Antibody Fv variants against a Flammeovirga co-chaperone DjlA N-terminal domain-containing protein

Target sequence, possibly one domain of the protein: MIQDKRDFLQRMIRNLEKVMLKFTGLDLELHFEEMALTIDKYLVEVLKVNESDSEEEITLKMMDLSSKTDFKELELLTDVLIYKGKFTQDKKYLSAAYKILSEIEQKDLMTFSFVRQQKLTELQSLIQKQ

Starting Fv: VH: QVQLQQSGPRLVRPSQTLSLTCAISGDSVSSDVVAWSWIRQSPSRGLEWLGRTIFFIRWRNEYAVSVKSRITVNPDTSRNQFTLQLNSVTPEDTALYYCARIRFTTKKPKTYYWGQGTLVTVSS VL: QSALTQPASVSGSPGQSITISCTGTSSLIEGSNNITWYQQHPDKAPKVLLYYVSRRGSGVSSRFSGSKSGNTASLTISGLQAEDQADYHCSSYTEERGTVFGGGTKLTVL

The site was largely helical. It combined a hydrophobic patch (target Leu28, Phe32, Met35, Tyr83 and Phe87) with an acidic stretch (target Asp27, Glu29 and Glu33), and the heavy chain made most of the contacts. Residues are numbered sequentially along each chain, without an antibody scheme. All structures and outcomes here were computed, so they are plausible predictions that no experiment has checked.

1. Heavy-chain S28I + R60H + K107H ranked lower than the starting design. Arg60 had hydrogen-bonded to the backbone of target Leu26, Lys107 had formed a salt bridge with target Glu51, and Ser28 had only grazed target Lys129. Histidine, shorter and mostly neutral, may have sustained neither bond, but the variant had no reliable pose and no single mutation could be blamed.

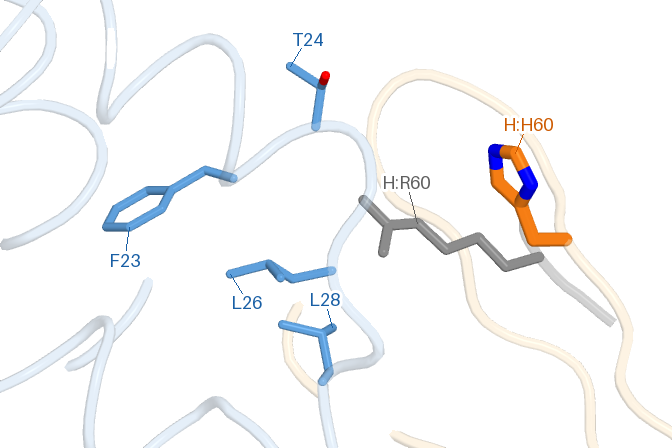
Heavy-chain R60H overlaid on the earlier pose, with the old side chain gray, the new one orange, and target Phe23, Thr24, Leu26 and Leu28 blue. The close-ups each come from a single predicted structure, whose polar contacts are dashed; the description keeps to bonds found in a majority of the models.

2. Heavy-chain S30Y + D32V + light-chain Y93N gave a predicted loss. Light-chain Tyr93 had hydrogen-bonded to target Asp27 and rested against it, Glu29 and Leu30, a span that asparagine would struggle to cover. Heavy-chain Asp32 had lain against target Lys86, while Ser30 had no lasting contact. The variant could not be placed with confidence, and either contact position might have been responsible.

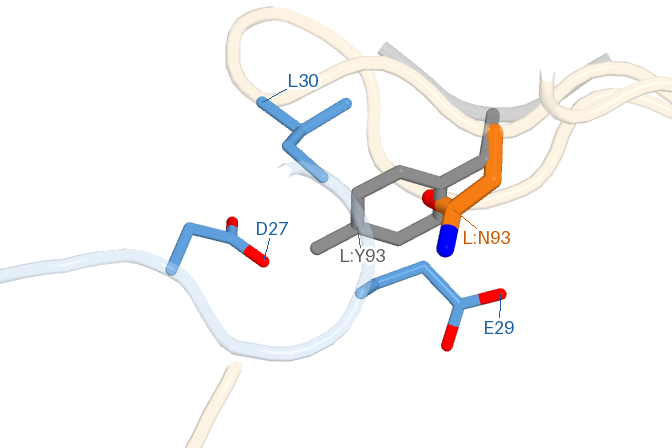
Light-chain Y93N overlaid on the earlier pose, with target Asp27, Glu29 and Leu30.

3. Heavy-chain K107R + T111S + light-chain N34V left the ranking essentially unchanged. Heavy-chain Arg107 kept the salt bridge to target Glu51, added one to Asp90 and leaned on Thr88. Light-chain Val34 sat more closely against target Glu29 and Leu30 than asparagine had, and heavy-chain position 111 stayed out of contact. The added contacts brought no evident advantage, and the starting design was retained.

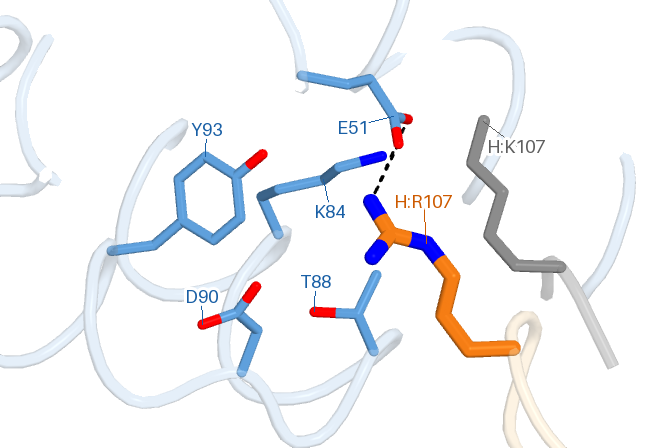
Heavy-chain K107R with target Glu51, Lys84, Thr88 and Asp90.

4. Heavy-chain T105S was favored by the calculation and became the best design so far. Threonine had hydrogen-bonded to the backbone of target Phe87, whereas serine bonded to target Gln89, which lost its packing with heavy-chain Arg103. Removing the methyl group may have let the hydroxyl orient more freely in CDR-H3.

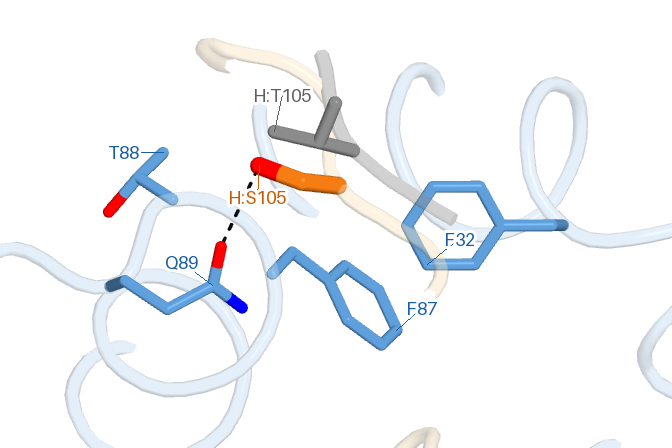
Heavy-chain T105S with target Phe32, Phe87, Thr88 and Gln89.

5. Heavy-chain D32L produced a large predicted loss against the T105S design. In that design, this CDR-H1 aspartate lay against target Lys86 and formed a salt bridge with it, despite the like charge of target Glu122 nearby. Leucine gave no dependable pose, suggesting that the charge pair mattered more than the repulsion.

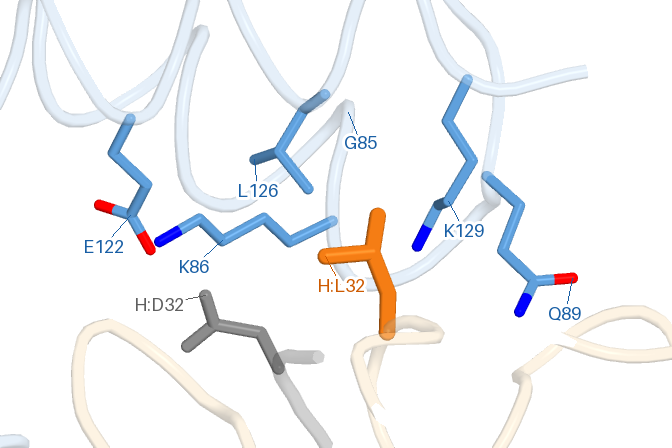
Heavy-chain D32L with target Lys86, Gln89 and Glu122.

6. Heavy-chain V33W + F55K + light-chain E95L was far inferior by the score. Heavy-chain Val33 had nestled against target Leu28 and Phe87, heavy-chain Phe55 had brushed target Glu122, and light-chain Glu95 had rested on target Leu30. Tryptophan may have been too bulky for the valine's place, but with three mutations and no trustworthy pose the cause remained open.

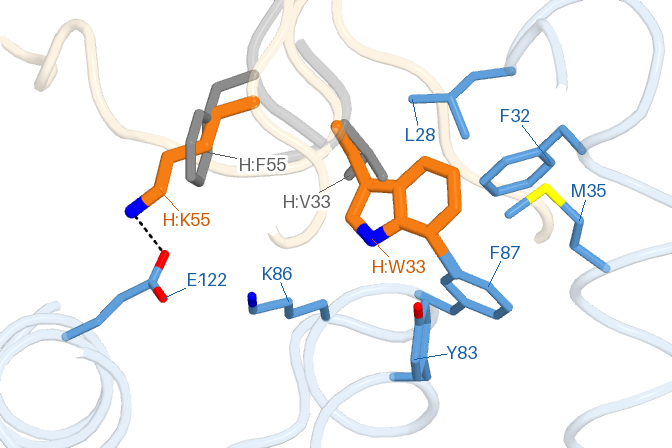
Heavy-chain V33W + F55K with target Leu28, Phe32, Phe87 and Glu122.

7. For heavy-chain R58L + K108R + light-chain Y52R, the predicted effect was negative. Heavy-chain Leu58 lost the arginine's hydrogen bond to the backbone of target Thr24, and Arg108 gained only a glancing contact with target Gln89. Light-chain Arg52 still lay against target Glu33 and added a salt bridge to it. The lost backbone bond may have outweighed that addition.

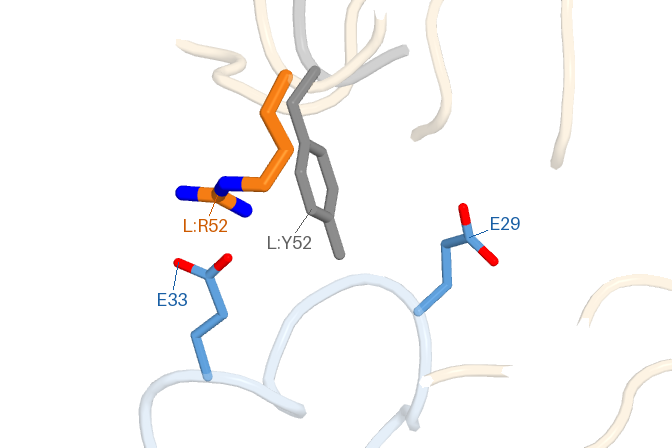
Light-chain Y52R with target Glu29 and Glu33.

8. Heavy-chain D27W ranked about level with the best design so far and was not kept. The aspartate had only skimmed target Lys129, and tryptophan found no steady partner, although heavy-chain Arg60 gained contact with target Thr24. This CDR-H1 position appeared peripheral.

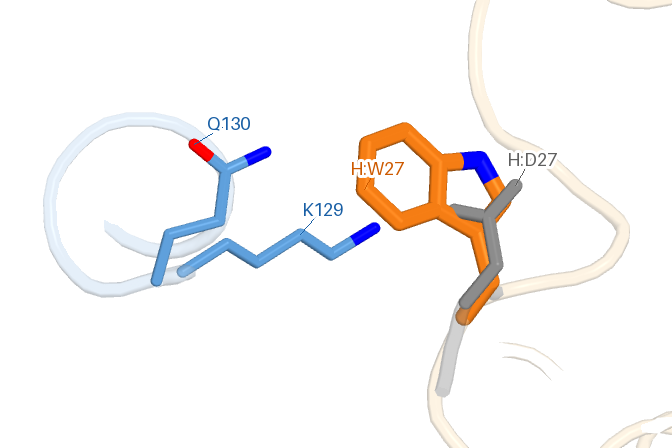
Heavy-chain D27W with target Lys129 and Gln130.

9. Heavy-chain V33T was strongly disfavored by the calculation. Threonine has nearly the shape of valine but would bring a hydroxyl to the nonpolar contact with target Leu28 and Phe87. No reliable pose emerged, and the cost of burying a polar group was a likely reason.

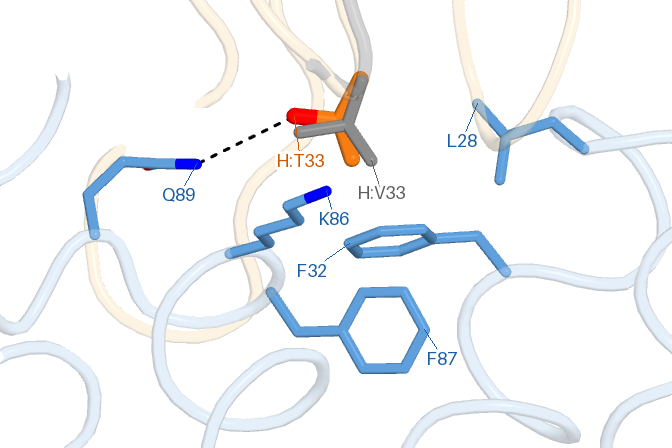
Heavy-chain V33T with target Leu28, Phe32 and Phe87.

10. Heavy-chain K110H brought a large predicted gain and was carried forward with T105S. Lysine had formed a salt bridge with target Glu29, while histidine merely grazed target Phe32. Elsewhere in CDR-H3, Arg103 regained its packing against target Gln89, and Ser105 bonded to the backbone of target Phe87. The histidine's own contacts did not explain the gain, though the loop may have settled better around it.

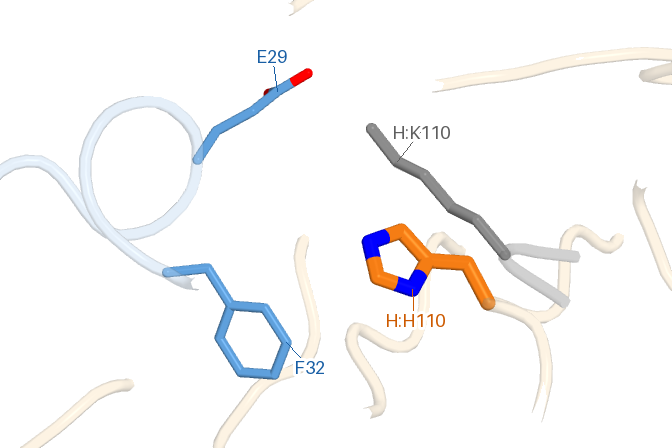
Heavy-chain K110H with target Glu29 and Phe32.

11. Heavy-chain A35I + I57M + light-chain R55K ranked higher, and all three mutations were kept. Heavy-chain Met57 preserved the contacts with target Phe23 and Thr24 and also reached Tyr83, as suits a longer, flexible hydrophobic side chain. Heavy-chain Ile35 just reached target Leu28 and Glu29, where alanine had no steady contact, and light-chain Lys55 maintained the salt bridge to target Glu33. Heavy-chain Val33 and Ile54 lost their packing against target Leu28, and Val33 also against target Phe32. The gain could not be assigned to one mutation.

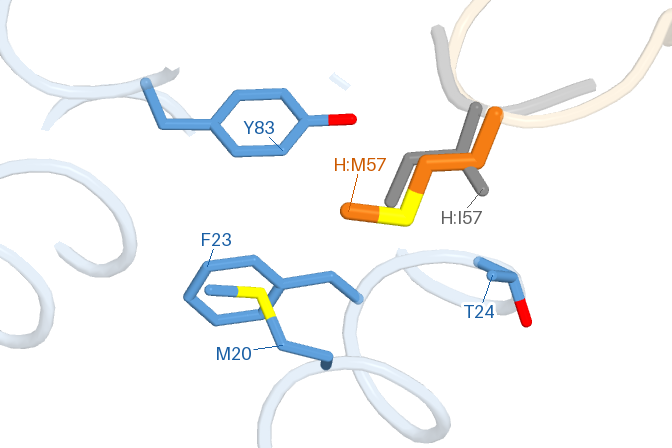
Heavy-chain I57M with target Met20, Phe23, Thr24 and Tyr83.

12. Heavy-chain I54Y was superior by the score and became the best design so far. Isoleucine had by then made only marginal contact with target Leu28, whereas tyrosine lay against that residue and hydrogen-bonded to its backbone. Heavy-chain Ile35 and Phe56 also closed on the same leucine. A ring bearing a hydroxyl probably suited this spot by meeting both a nonpolar side chain and a polar backbone.

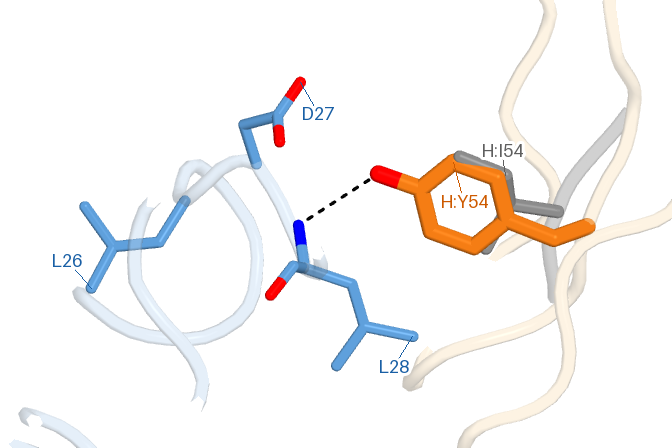
Heavy-chain I54Y with target Leu26, Asp27 and Leu28.

13. Heavy-chain V34P + F56Y + light-chain N34Q ranked far lower. Heavy-chain Phe56 had sat among target Leu28, Met35, Tyr83 and Phe87. Heavy-chain Val34 had lightly touched target Leu28, as light-chain Asn34 had target Glu29 and Leu30. The variant's pose was uncertain. A hydroxyl in the hydrophobic patch or a proline distorting CDR-H1 could each have contributed.

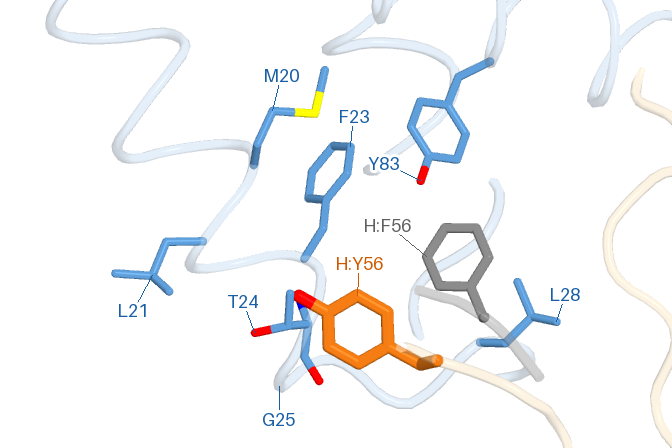
Heavy-chain F56Y overlaid on the earlier pose, with target Phe23, Thr24, Leu28 and Tyr83.

14. The predicted effect of heavy-chain F104T was strongly negative. This CDR-H3 phenylalanine had covered target Leu28, Glu29 and Phe32. The small, polar threonine probably could not fill that space, and the complex was no longer modelled with confidence.

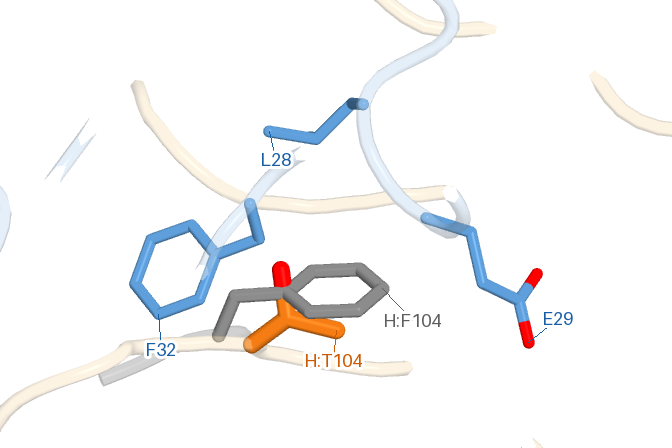
Heavy-chain F104T overlaid on the earlier pose, with target Leu28, Glu29 and Phe32.

The best design overall was variant 12, carrying heavy-chain A35I + I54Y + I57M + T105S + K110H + light-chain R55K. It ranked far higher than the start, and its interface was predicted with confidence.

Final Fv: VH: QVQLQQSGPRLVRPSQTLSLTCAISGDSVSSDVVIWSWIRQSPSRGLEWLGRTYFFMRWRNEYAVSVKSRITVNPDTSRNQFTLQLNSVTPEDTALYYCARIRFSTKKPHTYYWGQGTLVTVSS VL: QSALTQPASVSGSPGQSITISCTGTSSLIEGSNNITWYQQHPDKAPKVLLYYVSKRGSGVSSRFSGSKSGNTASLTISGLQAEDQADYHCSSYTEERGTVFGGGTKLTVL

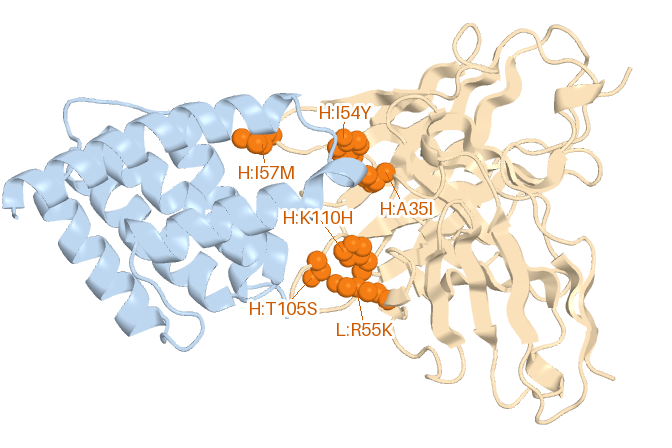
The final complex, with the target pale blue, the binder pale orange and the side chains that differ from the start as orange spheres.

The predictions favored a binder that covered the target's hydrophobic patch with heavy-chain Val33, Phe56 and Phe104, while heavy-chain Tyr54 both packed against target Leu28 and bonded to its backbone. In CDR-H3 they preferred Ser105 to threonine and, strongly, His110 to lysine, even at the price of a salt bridge. Heavy-chain Ile35 and Met57 and light-chain Lys55 were favored as a set.

Polar contacts completed the modelled interface. Heavy-chain Asp32 paired with target Lys86, heavy-chain Arg52 with target Asp27 and Glu29, heavy-chain Lys107 with target Glu51, and light-chain Lys55 with target Glu33. Heavy-chain Arg58 and Arg60 bonded to the target backbone around Thr24, and light-chain Tyr93 to target Asp27. Of these binder residues, only Asp32 was tested alone.

The clearest things to avoid, by the calculation, were all in the heavy chain: a hydrophobic replacement for Asp32, a polar group at position 33 and a small polar residue at 104. Variants replacing heavy-chain Phe56, Arg58 or Arg60, or light-chain Tyr93, were also disfavored, though each carried other mutations too.